The target is a DUF7716 domain-containing protein from Pseudonocardiaceae.

Target sequence: MTGTDEARPWLTTWGEVLGALPSLRRSDMVCFGSGPSSPGDGCLVADSADLDEDEDVPPEAAERDWNTALLKEEIEDILGNLRQQIGDPSTELTLRAIAYFVDHDAFLTVG

Starting minibinder: SELEALLRAIAILIEHSPNFRERFERFIAELIEAGASPEEIIEEIEEYGAVFRSRYNRLQRRQ

A model of the two together, with the target as the first chain:
């Protein structure tokens, strides 16, 4: 688990990011194109403090057309809400909740 | 200026997204509790500027 020590931007996958989530910096954001459906889906961890004032995502994300970002804290809130509903959600359900939040600006309700 | 545009985007997000409003209020409250000055709060808003602009762009695509 090297999320805190990885150079930014860090090109990786959603599975790796979820495993490293506690180690991400407070200012980290996860950049991607569309909401994740698989832990193998690509994403880019960037430190928002490293961006110029006119940048929404780093060039490495922009060249991939990855123009959506979630802050570490947003992902933690999504997970916290999901865990209040299901004590040990699967990775697949977790990714579904993240994708739902991106699409609906709302937490996924289960069962 | 870039800051003015950012603050305008945040204001629009607050108006149209209750989830964003709650998160932004918590973000500000935590800075105040940590003793951040108004100037330090502005600096933190600017450091997260890319995230706020991305959220604003997501809102605009839905409209």
């Amino acid at each position: 688990m090297t999320g805190t020590d990885e150079a930014r931007p860090w090109l990786t996958t959603w599975g790796e990011v979820l495993g490293a989530l506690p180690s991400l910096r407070r200012s980290d954001m996860v950049c991607f194109g569309s909401g994740p459906s698989s832990p193998g889906d690509g994403c880019l961890v960037a430190d928002s403090a490293d961006l110029d004032e006119d940048e929404d995502v780093p060039p490495e994300a922009a060249e991939r057309d990855w123009n959506t970002a979630l802050l570490k804290e947003e992902i933690e809130d999504i997970l916290g809400n999901l865990r209040q509903q299901i004590g040990d959600p699967s990775t697949e359900l977790t990714l579904r909740a993240i994708a739902y939040f991106v699409d609906h600006d709302a937490f996924l309700t289960v069962g | 200026s870039e800051l003015e545009a950012l603050l305008r985007a945040i204001a629009i997000l607050i108006e149209h997204s209750p989830n964003f409003r709650e998160r932004f209020e918590r973000f500000i409250a935590e800075l105040i509790e940590a003793g951040a000055s108004p100037e330090e709060i502005i600096e933190e808003i600017e450091e997260y500027g890319a995230v706020f602009r991305s959220r604003y762009n997501r809102l605009q695509r839905r409209q």

All structures and outcomes here come from computation, not from experiment.

Q: Would serine in place of the binder's Asn57 likely compromise its hold on the target?

A: Unlikely; the predicted hold stays about the same. Neither version docks convincingly, leaving no contacts to compare, and the starting design remains the incumbent.

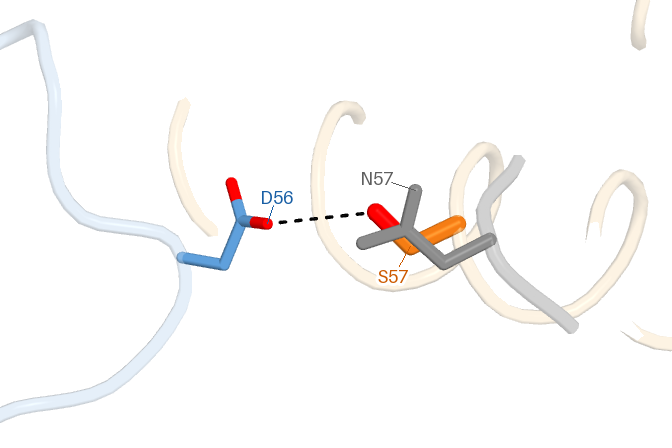
Serine (orange) in place of binder Asn57 (gray), with target Asp56 (blue). Each close-up shows one of several predicted models, with close polar atoms joined by dashes; the text follows the consensus of the predictions, so the two can differ.

Q: With methionine in place of Glu47, does the binder become less sticky?

A: No, it is predicted to be about equally sticky. There is still no reliable binding mode, and the mutation is dropped.

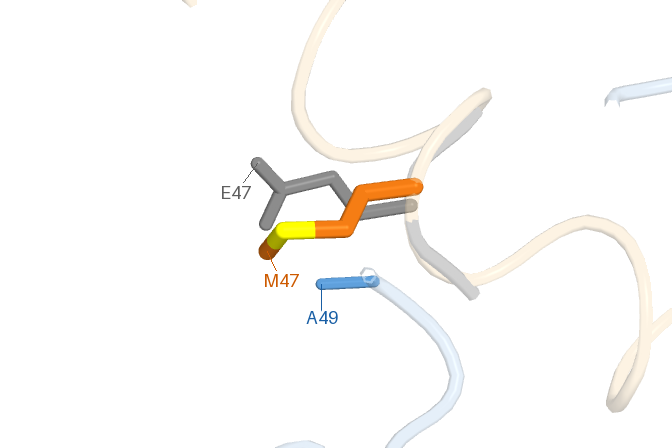
Methionine in place of Glu47, with target Ala49.

Q: Is methionine in place of Arg23, with lysine in place of Glu47, an improvement or a regression?

A: A large predicted improvement, and both are kept. The binder now settles into position: Met23 on helix 2 rests against target Glu73, while Lys47 on helix 3 touches target Ala49 and hydrogen-bonds through its backbone to target Ser48. Lysine plausibly suits this acidic surface better than glutamate, but the trial cannot separate the mutations.

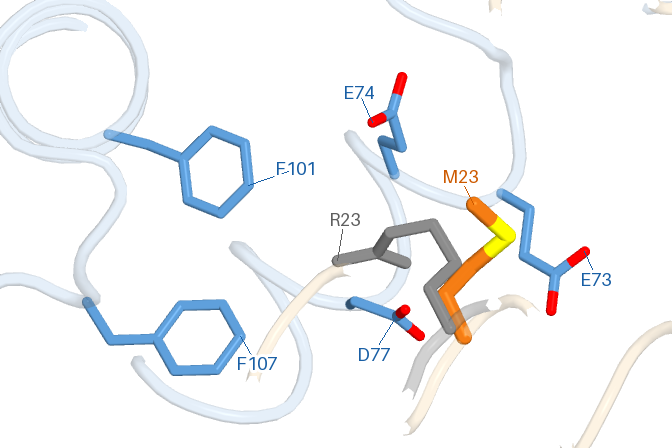
Methionine in place of Arg23, with target Glu73, Glu74 and Asp77.

Q: Does tyrosine in place of Val51 weaken binding?

A: No, it greatly strengthens predicted binding and joins the incumbent. Valine touched target Met29 and Leu71. Tyrosine keeps Leu71, lies against target Glu74 and hydrogen-bonds to it, and bonds through its backbone to target Ser48. Nearby, binder Ala50 and Arg53 gain contacts along target residues 51 to 53. A ring with a polar tip seems suited to this partly greasy, partly charged patch.

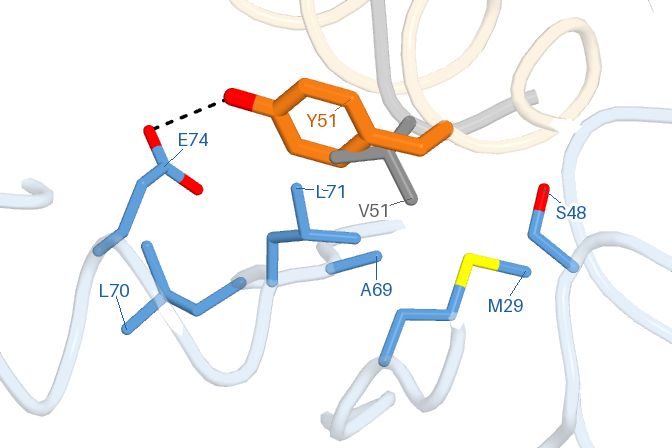
Tyrosine in place of Val51, with target Met29, Ser48, Leu71 and Glu74.

Q: Would lysine in place of Asn57 likely loosen the binder's hold?

A: Unlikely; the computed hold is similar, so the incumbent stands. A salt bridge replaces a hydrogen bond to target Asp56, perhaps an even trade because charged groups are costly to pull from water.

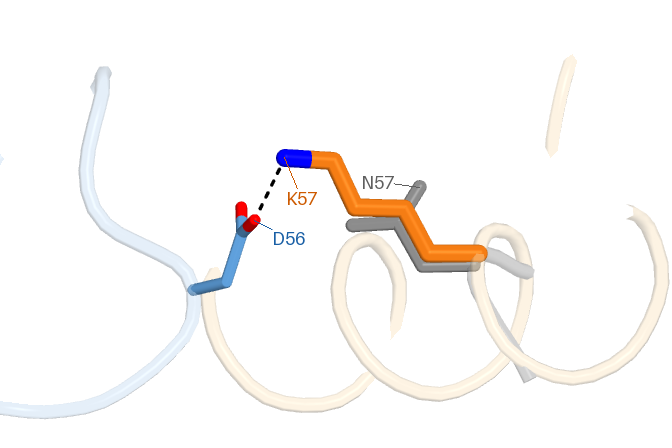
Lysine in place of Asn57, with target Asp56.

Q: With asparagine in place of its Arg26, does the binder become less sticky?

A: Yes, far less sticky in the prediction. Arginine formed salt bridges with target Glu73 and Asp77, whereas asparagine finds no lasting partner. This acidic pair appears to need a long, positive side chain.

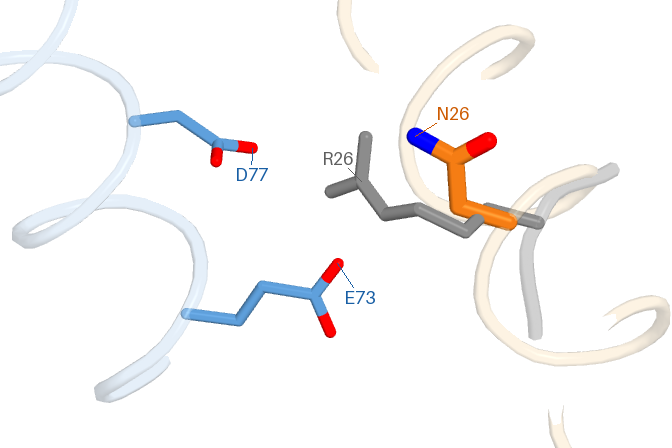
Asparagine in place of binder Arg26, with target Glu73 and Asp77.

Q: Is tyrosine in place of Glu2 an improvement or a regression?

A: Neither; it is predicted to perform on par and is set aside. Both residues lean on target Glu53, so removing this negative charge seems to matter little alone.

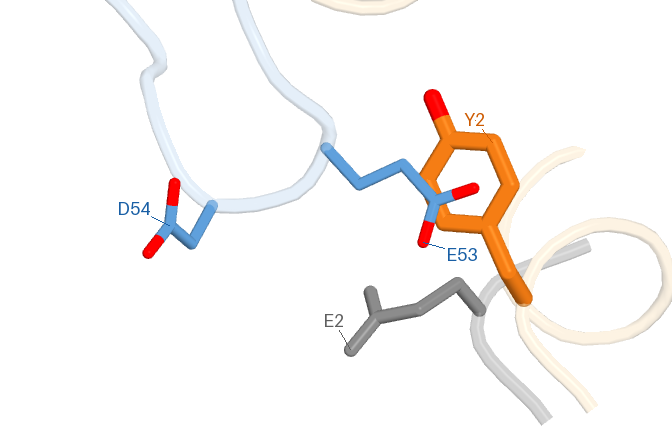
Tyrosine in place of Glu2, with target Glu53 and Asp54.

Q: Do histidines in place of Arg53 and Arg55, with tyrosine in place of Arg58, weaken binding?

A: Yes, predicted binding falls sharply, and the binder no longer docks reliably. Arg53 had hydrogen-bonded to the target backbone at Asp52, Glu53 and Glu55, Arg55 had paired with target Asp105, and Arg58 had bonded to the backbone of target Ala69. Mostly neutral rings probably cannot replace that charge and reach, though each mutation's share is unknown.

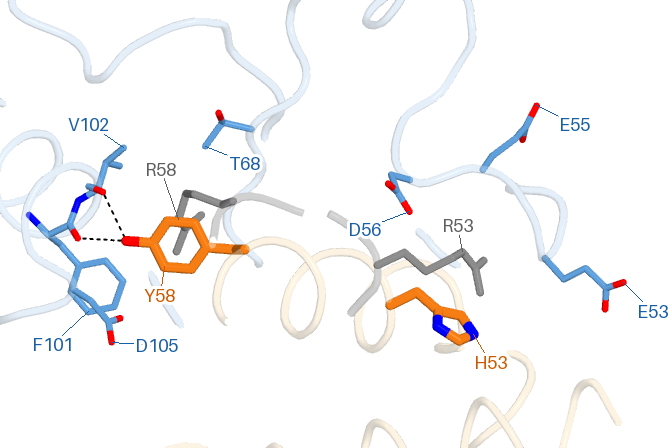
Histidine in place of Arg53 and tyrosine in place of Arg58, with target Glu53, Glu55, Asp56 and Thr68.

Q: Would leucine in place of Asn19 and glutamine in place of Arg58 likely compromise the hold?

A: Unlikely; the modelled hold barely changes, and neither is kept. Leucine retains target Phe101 and Phe107 but loses a bond to the backbone of target Asp105, while glutamine only grazes the target. A new salt bridge from binder Arg55 to target Glu74 may compensate.

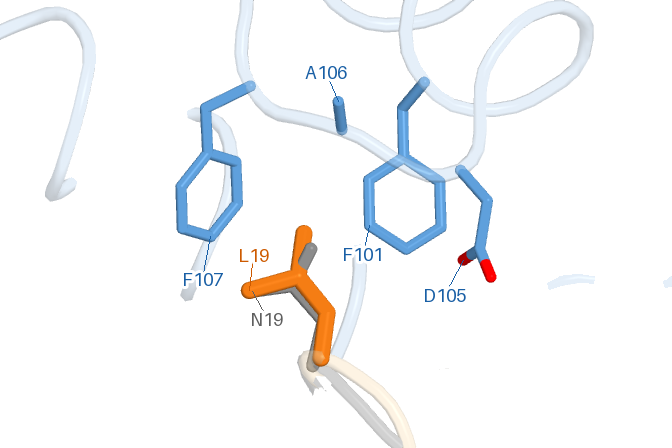
Leucine in place of Asn19, with target Phe101, Asp105 and Phe107.

Q: With glutamine in place of Tyr48, does the binder become less sticky?

A: Yes, it is predicted to be much less sticky. The ring covered target Arg26, Ser27 and Leu71, whereas glutamine reaches only Leu71. Binder Met23, Tyr51 and Arg58 also lose contacts, suggesting that the ring helps seat the whole binder.

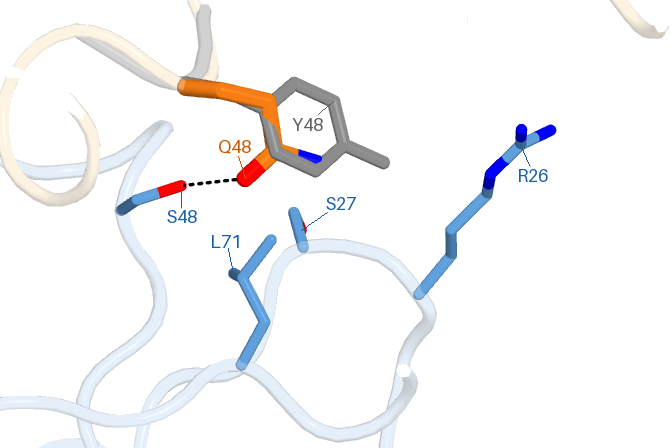
Glutamine in place of Tyr48, with target Arg26, Ser27 and Leu71.

Q: Is the variant with tyrosine in place of Met23, phenylalanine in place of Tyr51 and lysine in place of Asn57 an improvement or a regression?

A: A predicted regression. Phe51 still touches target Leu71 and Glu74 but lacks the hydroxyl that bonded to Glu74, and Tyr23 trades Glu74 for target Leu71 and Glu73. Lys57, again paired with target Asp56, was harmless alone, so suspicion falls on the other two.

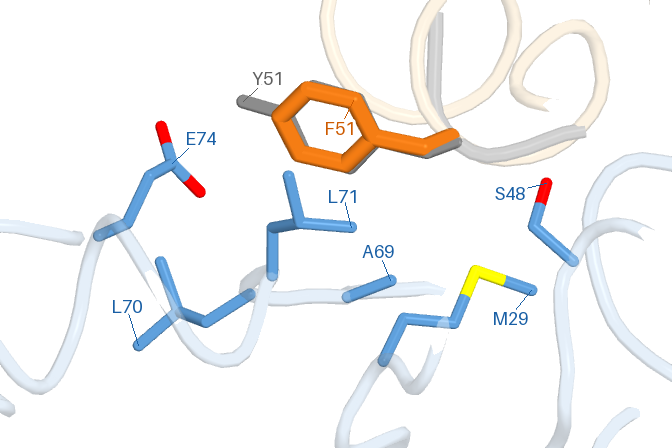
Phenylalanine in place of Tyr51, with target Ser48, Leu71 and Glu74.

Q: Do tyrosine in place of Glu2, proline in place of Asn19 and lysine in place of Asn57 weaken binding?

A: No, they strengthen predicted binding, and all three are kept. Tyr2 stays on target Glu53, Pro19 sits against target Phe101 and Phe107, and Lys57 pairs with target Asp56. Binder Arg55 gains a salt bridge to target Glu74. Tyr2 and Lys57 did little individually, so proline may help by stiffening the start of helix 2, or the benefit may require the combination.

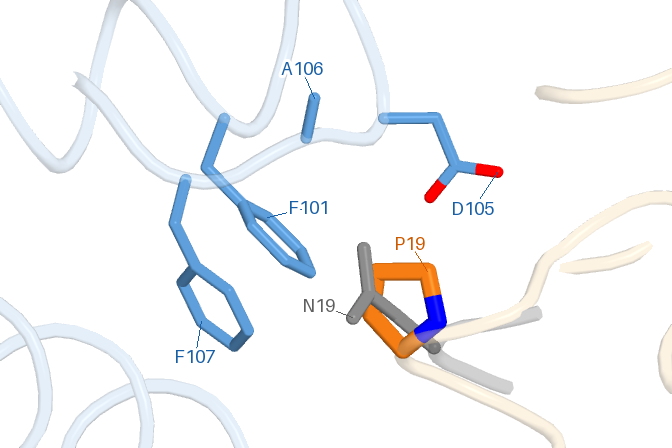
Proline in place of Asn19, with target Phe101 and Phe107.

Q: Would glutamates in place of Tyr2 and Lys47, with asparagine in place of Lys57, likely compromise the hold?

A: Yes, the predicted hold suffers badly. The contacts explain little: positions 2 and 47 keep their partners, although target Asp56 loses its salt bridge to Lys57 and a bond to binder Ser54. Since swaps at 2 and 57 mattered little alone, repulsion between Glu47 and the acidic target is a reasonable guess, perhaps compounded by the other charge changes.

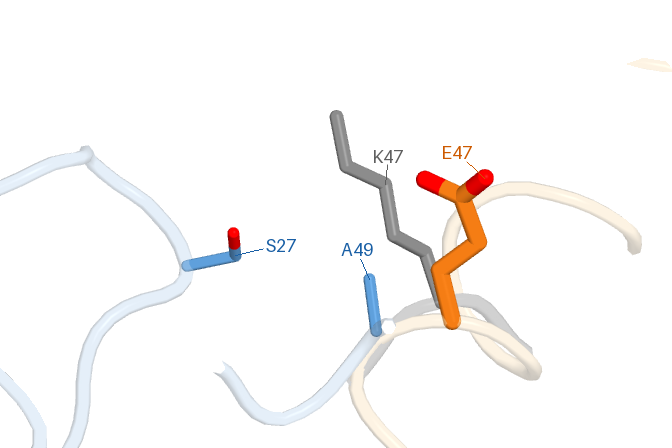
Glutamate in place of Lys47, with target Ser27 and Ala49.

Q: With methionine in place of Phe27 and serine in place of Tyr51, does the binder become less sticky?

A: Yes, less sticky as modelled. Position 27 only brushes target Arg26 either way. Serine keeps target Leu71 but loses Glu74 and Ser48, making the missing tyrosine the likelier cause.

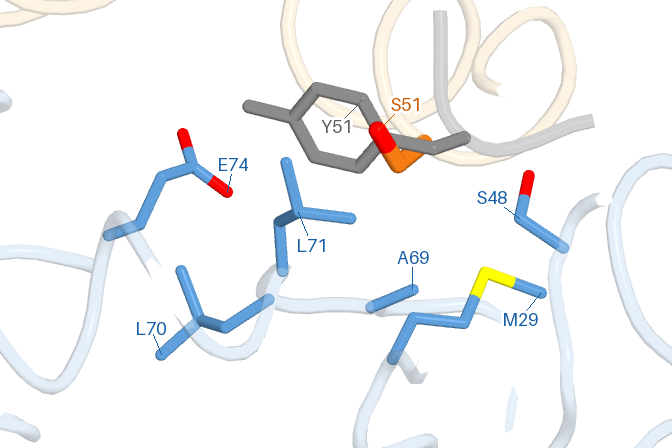
Serine in place of Tyr51, with target Ser48, Leu71 and Glu74.

Q: Are phenylalanines in place of Met23 and Tyr51, with aspartate in place of Ser54, an improvement or a regression?

A: A computed regression. Target Glu74 loses both its contact with position 23 and its hydrogen bond from position 51. Asp54 bonds to the target backbone at Ala69 instead of Asp56, but brings negative charge to an acidic region. Any of these could contribute.

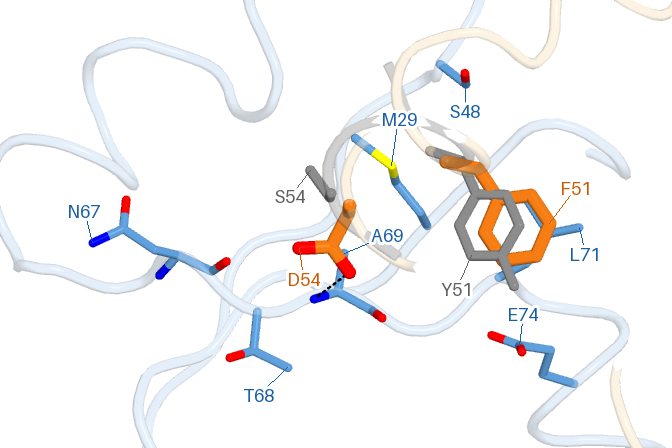
Phenylalanine in place of Tyr51 and aspartate in place of Ser54, with target Thr68, Ala69, Leu71 and Glu74.

Q: Do threonine in place of Pro19, alanine in place of Glu30 and glutamine in place of Gly49 weaken binding?

A: Yes, they are predicted to. Thr19 adds a hydrogen bond to target Asp105 and Gln49 reaches target Glu53, but Ala30 gives up a salt bridge with target Arg26. Losing that pair, or proline's rigidity, may outweigh the additions.

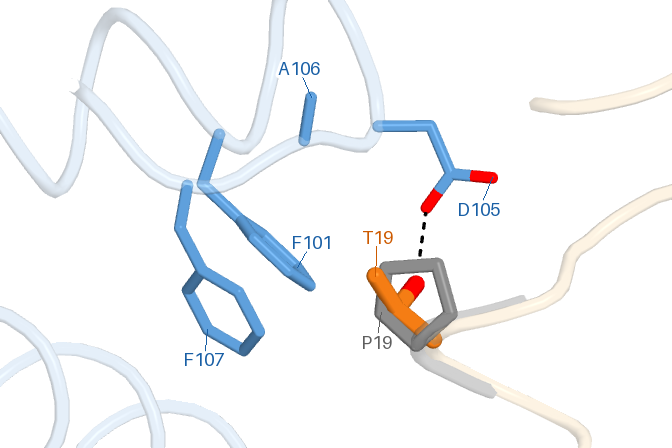
Threonine in place of Pro19, with target Phe101, Asp105 and Phe107.

Q: Would leucine in place of Phe52, alanine in place of Ser54 and tyrosine in place of Leu59 likely compromise the hold?

A: Unlikely; the hold is predicted to tighten, and all three are kept. Their own contacts do not explain it: positions 52 and 59 have no lasting target partner, and Ala54 loses serine's bond to the backbone of target Asp56. Helix 3 may sit better, since binder Tyr51 now also touches target Ala69 and Leu70, and binder Arg53 lies against Asp56.

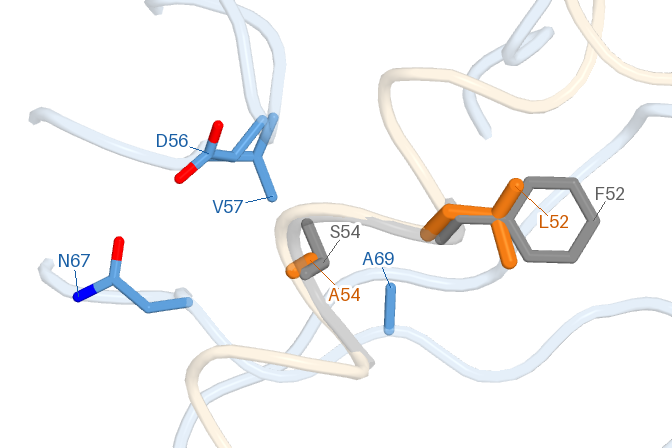
Alanine in place of Ser54 and leucine in place of Phe52, with target Asp56, Asn67 and Ala69.

This last incumbent is the best design overall, predicted to bind far better than the start: SYLEALLRAIAILIEHSPPFREMFERFIAELIEAGASPEEIIEEIEKYGAYLRARYKRYQRRQ

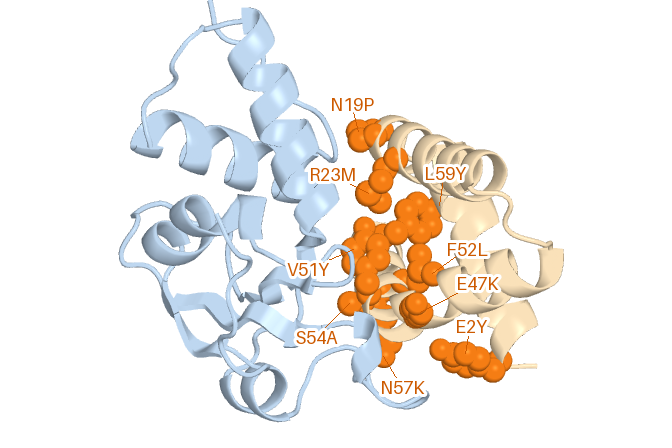
The final complex, with the target pale blue, the binder pale orange and side chains that differ from the start as orange spheres.

The predictions favor a binder that meets this acidic target with long, positive side chains: Arg26 for target Glu73 and Asp77, Arg53 for the target loop from Asp52 to Asp56, and Arg55 for target Asp105. Lysine appears to suit position 47, while Lys57 adds little alone. Binder Glu30 supplies the opposite charge where the target offers its own Arg26.

They also favor tyrosines at binder positions 48 and 51, both against target Leu71, with Tyr51 hydrogen-bonding to target Glu74. Flexible, nonpolar Met23 beside them and compact Pro19 against target Phe101 and Phe107 complete the main interface, though both arrived alongside other mutations. The predictions argue against shrinking either tyrosine, removing the hydroxyl at 51, stripping the arginines that face acidic groups, or placing acids at 47 and 54, with only the warnings about Arg26, Tyr48 and a small residue at 51 resting on single mutations.